A binder that approaches loops rich in proline and leucine has a chemical problem to solve. It must cover greasy side chains while also satisfying the exposed backbone and the charged residues scattered among them. That is the surface presented here to a nanobody by a BIG2 domain-containing protein from an unclassified Gemmatimonadota bacterium. Every structure and binding effect below is computed, and none is measured.

The target sequence, possibly one domain of the protein: MTSRISVWLGALIPALVAVGCNPNTTVGLGRATTMLIDPAAVKLSAGDSSKMTVQILDEAGRPLLATAQATSTVPKVASVGPDPSASPDPRITGFRVRALSAGTSYIRITGLGLSDSVKVLVP

The starting nanobody: EVQLAESGGGLVEPGGSLRLSCAASGRTSRISAMGWGRQAPGKQRELVATITRGGSTNYVDSVKGRFTISRDNAKNTVYLQMNSLKPEDTAVYYCNAFSRISGGYLEESWGQGTQVTVSS

Backbone model:
């Protein structure tokens, strides 16, 4: 009855044997920690477009099934919309960025509590 | 578990065609998408085409317009029609399946692969 009394904070813990089999992890499978965006920056002439892909990863680098959202900070310079055809991987969210007029915009990307942005330069 | 069995690989001249087949068996009820990946010597495996249970298809840019993925829902079988083959398409082609599992993940299953060689 040494230090195991403190382990019995749950009183009468049925088995110390379960200690070796009871992972003390609170790893929430499905917890997002990283947003990978490709490309990291976009340069497009007005009238052109480019695809963009977003993948959300957990702490172990494992891809999560999630749908990201994207908005343009300066829609008159560059617009963004969904592009489901941008990747064959169903864990990746696809977008299409369209250059409209000269200037700079940022595509703001959000998903599963994460956010990031991608610079779009329209010369 | 999902088991995947590929067939249809072989040697073909540039410009030729091949049709790959893949049958899924085992725990197929949770499969939400099936597809094909390929691995060329010294490179990482890449997905080239997928088809969802609902029939939506997606392709990597390098094969769009040349490869067509289709499925037979009744047989849990997918096909890859490969036309206008190029030496760059030489790889081991693997069938894959994406199955829903708990925790917000898709589990990938992969077949053993079938060799496709495009040479003059």
């Amino acid at each position: 009855m040494t230090s195991r009394i403190s382990v019995w904070l749950g009183a009468l813990i049925p088995a110390l044997v379960a200690v070796g089999c009871n992972p003390n992890t609170t790893v929430g499978l499905g917890r997002a920690t990283t947003m990978l965006i490709d490309p990291a920056a976009v340069k497009l002439s007005a009238g052109d477009s480019s695809k963009m892909t977003v993948q959300i990863l957990d702490e172990a680098g494992r891809p999560l099934l999630a749908t990201a959202q994207a908005t343009s900070t300066v829609p008159k310079v560059a617009s963004v919309g969904p592009d489901p055809s941008a990747s064959p991987d169903p864990r990746i969210t696809g977008f299409r960025v369209r250059a409209l007029s000269a200037g700079t915009s940022y595509i703001r990307i959000t998903g599963l509590g994460l956010s990031d942005s991608v610079k779009v330069l329209v010369p | 578990e999902v088991q995947l069995a590929e067939s249809g690989g072989g040697l073909v001249e540039p410009g030729g065609s091949l049709r790959l087949s893949c049958a899924a068996s085992g725990r197929t009820s949770r499969i939400s998408a099936m597809g094909w990946g390929r691995q060329a010597p010294g490179k990482q495996r890449e997905l080239v085409a997928t088809i969802t249970r609902g029939g939506s298809t997606n392709y990597v840019d390098s094969v769009k317009g040349r490869f067509t993925i289709s499925r037979d829902n009744a047989k849990n079988t997918v096909y890859l029609q490969m036309n206008s083959l190029k030496p760059e398409d030489t790889a081991v082609y693997y069938c894959n399946a994406f199955s829903r599992i708990s925790g917000g993940y898709l589990e990938e299953s992969w077949g053993q692969g079938t060799q496709v060689t495009v040479s003059s």

Numbering runs sequentially along each chain, with no antibody scheme. Mutations are always in the binder, and each step is compared with the parent sequence, the best design up to that point.

Q: Arg100, in CDR3, has no steady contact with the target. How would p.Arg100Leu change the binder's predicted engagement?

A: It weakens engagement sharply, and the model can no longer place the binder reliably. The contacts do not explain why.

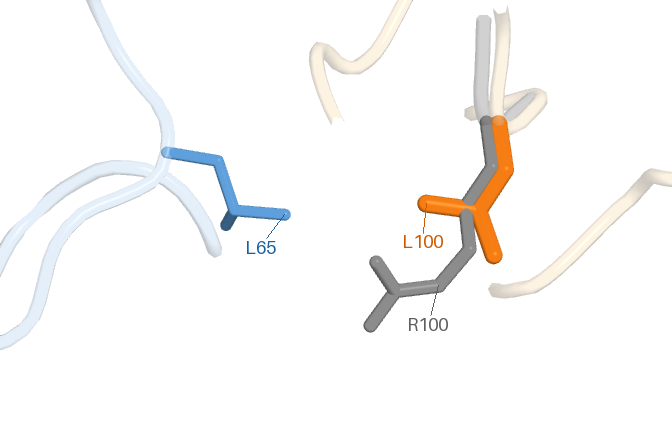
The p.Arg100Leu site near target Leu65, with the old side chain gray, the new one orange and target residues blue. Throughout, dashed lines are the polar contacts of just the one model drawn; the description keeps to bonds found in a majority of the models.

Q: In CDR3, Gly103 forms a backbone-to-backbone hydrogen bond with target Gly30, while Glu107 has no lasting partner. What is the expected affinity change for p.Gly103Glu/p.Glu107Asp?

A: A large increase, and this becomes the parent sequence. Glu103 only grazes target Leu29, and Asp107 stays clear. Binder Phe98 gains packing against target Arg91, while binder Tyr105 stops packing against Gly30. Replacing a flexible glycine may steady the loop, but neither mutation can be credited alone.

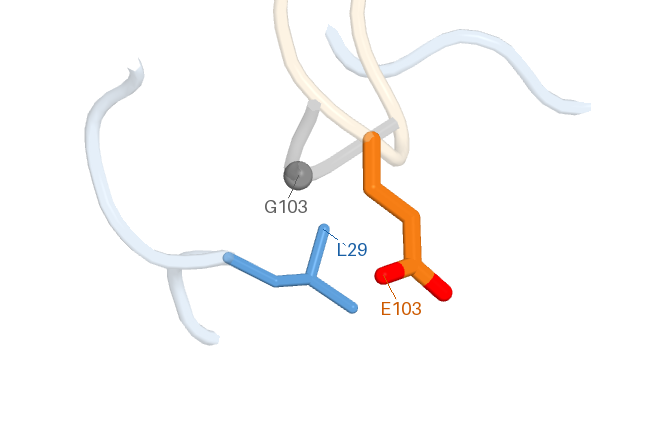
The p.Gly103Glu site beside target Leu29.

Q: Arg100 now brushes target Leu65. Suppose p.Arg100Leu were introduced into this new parent. What would happen to its binding?

A: It would probably weaken. Leu100 finds no steady contact. Since leucine loses in both backgrounds, arginine may help through its charge or by supporting the loop's shape.

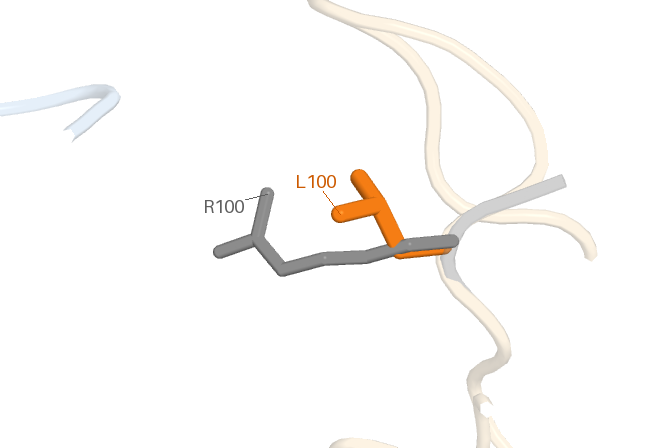
The p.Arg100Leu site, with no target residue close enough to draw.

Q: Thr50, in CDR2, rests against target Pro88 and hydrogen-bonds to its backbone. Is p.Thr50Ile a keep or a toss, binding-wise?

A: Toss; predicted binding is far worse, and no convincing pose emerges. Isoleucine keeps threonine's branching but adds bulk and lacks the hydroxyl, which probably leaves the Pro88 carbonyl without a donor.

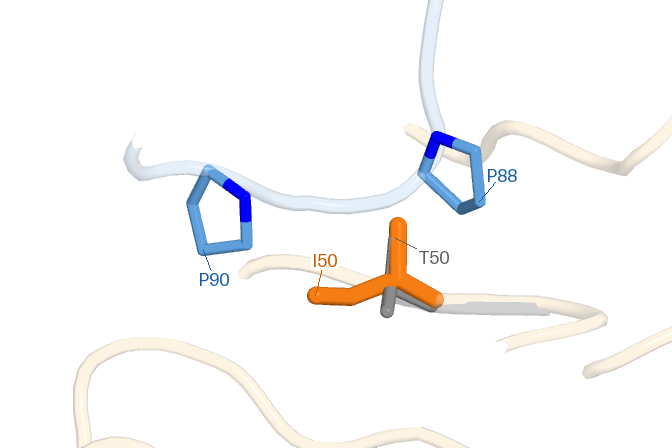
The p.Thr50Ile site with target Pro88 and Pro90.

Q: Glu108, in CDR3, lies against target Arg91 and forms a salt bridge with it. Does p.Glu108Gln weaken binding?

A: Yes, and by a lot, the model predicts. The binder adopts a different pose, with Gln108 hydrogen-bonded to the backbone of target Gly61. Glutamine is nearly the same shape as glutamate, so the negative charge is the likely anchor.

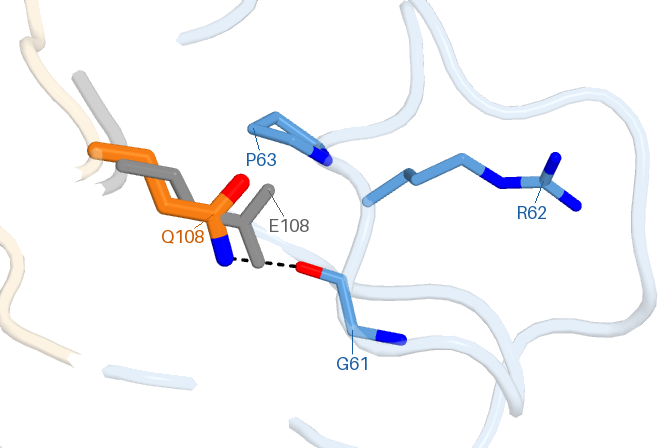
The p.Glu108Gln site with target Gly61, Arg62 and Pro63.

Q: In CDR3, Phe98 packs against target Pro90 and Arg91. Tyr105 nestles among target Leu29, Asp58, Arg62, Pro63 and Leu64, hydrogen-bonding to Asp58, Arg62 and the Gly30 backbone. How would p.Phe98Lys/p.Tyr105His change modelled engagement?

A: It weakens engagement severely, leaving no trustworthy pose. Lysine would bring positive charge near Arg91, and histidine lacks tyrosine's reach. Either could be responsible.

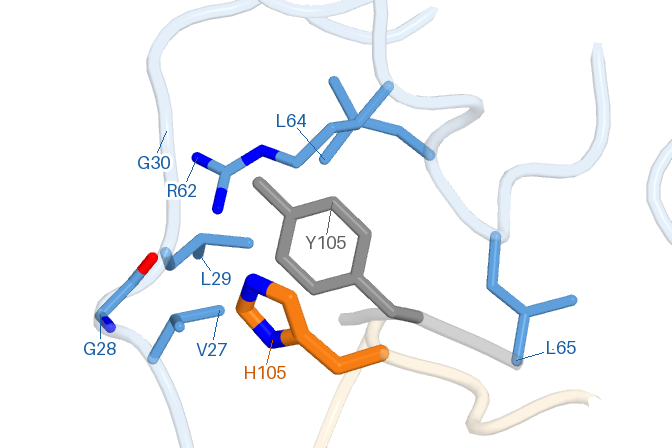
The p.Tyr105His site with target residues including Leu29, Gly30, Arg62 and Leu64.

Q: Asn58, in the binder's CDR2, sits against target Pro88. What is the expected affinity change for p.Asn58Pro?

A: An increase, so the mutation joins the parent sequence. Pro58 packs against target Ser85 and Ser87 as well as Pro88, although binder Phe98 gives up its contact with Arg91. A compact, rigid ring seems to fit this stretch of loop better than a polar amide.

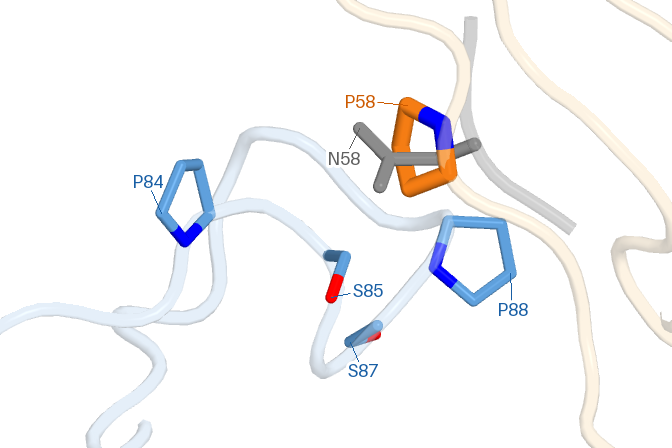
The p.Asn58Pro site with target Pro84, Ser85, Ser87 and Pro88.

Q: Tyr59, in CDR2, lightly touches target Ser85 and Pro88. Gly104, in CDR3, makes a backbone-to-backbone hydrogen bond with target Leu65. Suppose p.Tyr59Trp/p.Gly104Val were introduced. What would happen to binding?

A: It would probably weaken a great deal. Trp59 just grazes Ser85, while Val104 keeps the hydrogen bond and adds packing against target Leu64. The contacts offer little explanation, though branched valine might strain the loop.

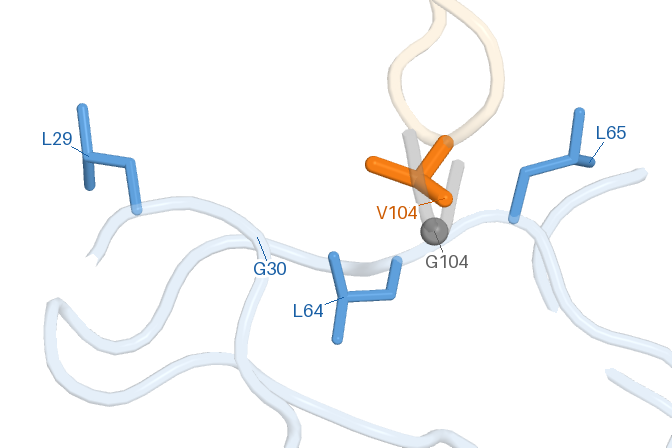
The p.Gly104Val site with target Leu29, Gly30, Leu64 and Leu65.

Q: Phe98 covers target Pro90, and Glu103 skims target Leu29. Keep or toss p.Phe98Tyr/p.Glu103Asp?

A: Toss; predicted binding worsens. Tyr98 still covers Pro90, but the shorter Asp103 has no steady contact, and binder Glu108 stops packing against target Arg91. The added hydroxyl may disturb that neighborhood, though the two effects cannot be separated.

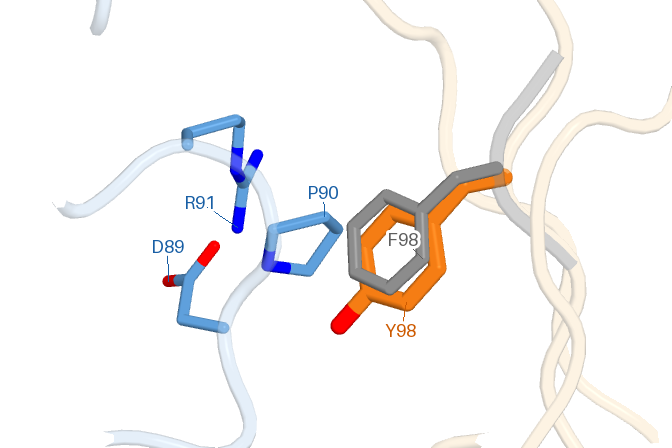
The p.Phe98Tyr site with target Asp89, Pro90 and Arg91.

Q: Ser56, in CDR2, makes glancing contact with target Pro84. Does p.Ser56Gly weaken binding?

A: No, predicted binding looks about the same, and the parent sequence stays. Gly56 has no steady contact, suggesting that the serine contributes little.

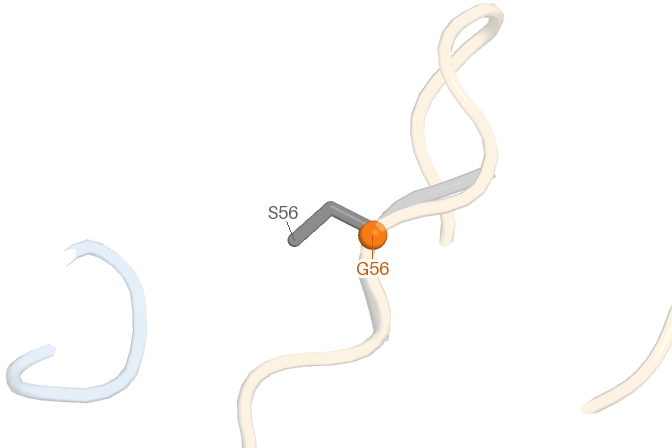
The p.Ser56Gly site, with no target residue within drawing range.

Q: Tyr105 both packs and hydrogen-bonds in the pocket between target Leu29, Asp58 and Arg62. How would p.Tyr105Trp change predicted engagement?

A: It weakens engagement greatly, and the pose shifts. Trp105 packs only against target Arg62 and Leu64, the hydrogen bonds vanish, and binder Glu108 loses its packing against Arg91. The larger ring apparently cannot reproduce the phenol's fit or its hydroxyl placement.

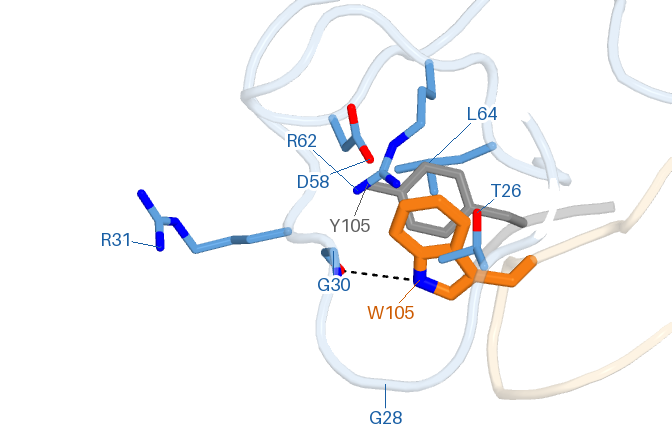
The p.Tyr105Trp site with target residues including Gly30, Asp58, Arg62 and Leu64.

Q: Tyr59 brushes target Ser85 and Pro88, and Phe98 rests on target Pro90. What is the expected affinity change for p.Tyr59Ile/p.Phe98Tyr?

A: A decrease. Ile59 grazes Ser85, and Tyr98 contacts both Pro90 and Arg91. Binder Pro58 trades Ser85 and Ser87 for Pro84, and binder Val60 reaches Pro88. Glu108 again stops packing against Arg91, which casts suspicion on Tyr98 without isolating it.

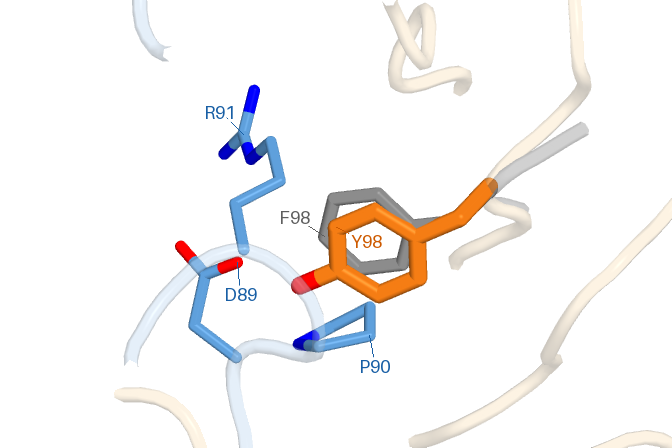
The p.Phe98Tyr site in this variant, beside target Asp89, Pro90 and Arg91.

Q: Phe98 lays its ring against target Pro90. Suppose p.Phe98Trp were introduced alone. What would happen to binding?

A: It would probably weaken. Trp98 keeps the Pro90 contact, but binder Glu108 loses its packing against target Arg91, as in both tyrosine variants. Anything larger than phenylalanine may crowd this pair.

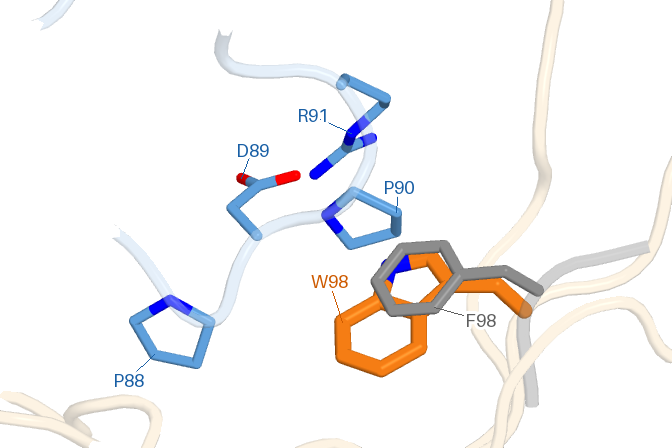
The p.Phe98Trp site with target Pro88, Asp89, Pro90 and Arg91.

Q: Phe98 sits on target Pro90, and Gly104 pairs with the backbone of target Leu65. Binding-wise, keep or toss p.Phe98Val/p.Gly104Met?

A: Toss; predicted binding falls steeply, and the model settles on no dependable pose. Valine may be too short to cover Pro90, methionine may be too bulky for its place in the loop, or both.

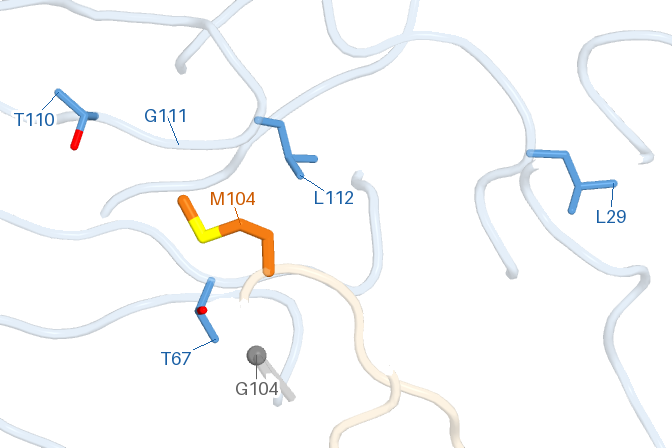
The p.Gly104Met site with target residues including Leu29 and Thr67.

Q: Gly104 holds target Leu65 through its backbone alone. Does p.Gly104Ala weaken binding?

A: No, modelled binding is essentially unaffected, and the parent sequence keeps its glycine. Ala104 preserves the hydrogen bond, and binder Tyr105 picks up target Gly28. There seems to be room for a methyl group, with little to gain from it.

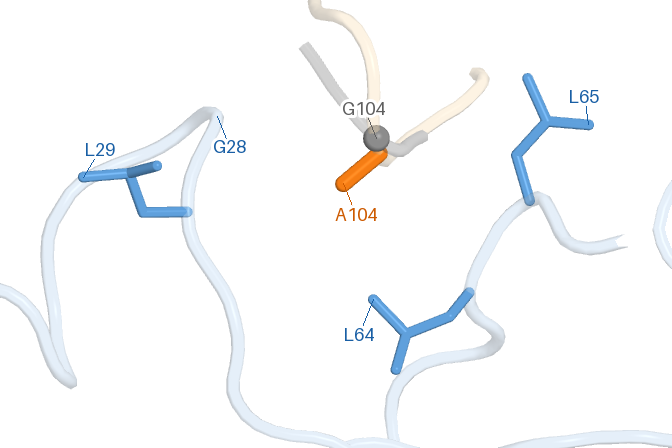
The p.Gly104Ala site with target Gly28, Leu29, Leu64 and Leu65.

Q: Tyr105 lies against target Leu29, Pro63 and Leu64 and hydrogen-bonds to Gly30, Asp58 and Arg62. How would p.Tyr105Glu change predicted engagement?

A: It weakens engagement drastically. Glu105 retains only Leu29, and binder Leu106 and Glu108 both stop packing against target Arg91. Nearby Arg62 might seem to invite an acid, but glutamate has no ring and would probably be repelled by Asp58.

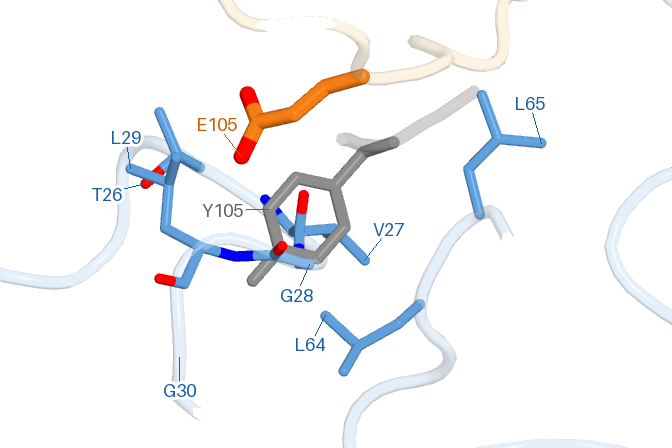
The p.Tyr105Glu site with target residues including Leu29, Gly30, Leu64 and Leu65.

The best design overall carries p.Asn58Pro/p.Gly103Glu/p.Glu107Asp. It is predicted to bind far better than the starting nanobody, although the modelled interface is only moderately confident.

Its sequence: EVQLAESGGGLVEPGGSLRLSCAASGRTSRISAMGWGRQAPGKQRELVATITRGGSTPYVDSVKGRFTISRDNAKNTVYLQMNSLKPEDTAVYYCNAFSRISEGYLDESWGQGTQVTVSS

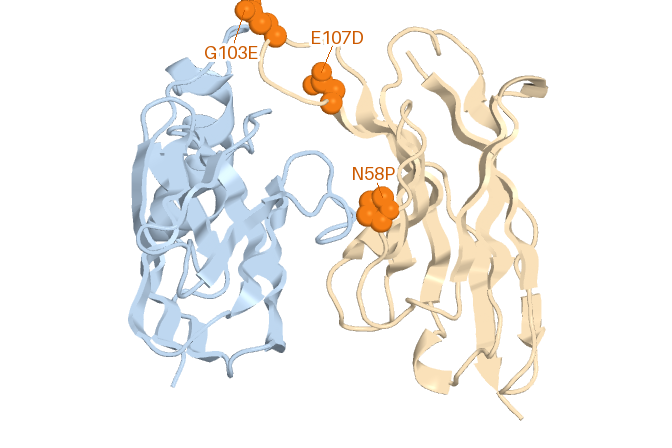
The final complex, with the target pale blue, the binder pale orange and the side chains that differ from the start shown as orange spheres.

What does this target want? The predictions favor a CDR3 with tyrosine at 105, supplying a ring and a hydroxyl to the pocket around target Leu29, Asp58 and Arg62. They favor a negative charge at 108 for target Arg91, phenylalanine at 98 for target Pro90, and glycine or alanine at 104, whose backbone pairs with target Leu65. Glu103 and Asp107 are favored as a pair, and Arg100 is preferred over leucine despite its scant contact.

In CDR2, the predictions favor threonine's hydroxyl at 50 and proline at 58, both against target Pro88, while position 56 tolerates glycine. Binder Leu47 and Leu106 add hydrophobic packing, and binder Asp61 forms a salt bridge with target Lys51, with the like charge of binder Lys64 close by. None of these was varied.

The changes to avoid are those that remove the hydroxyl at 50, neutralize 108, replace the tyrosine at 105 or enlarge the ring at 98. Larger side chains at 104 and replacements for Tyr59 also look risky, though they were tried only alongside other mutations.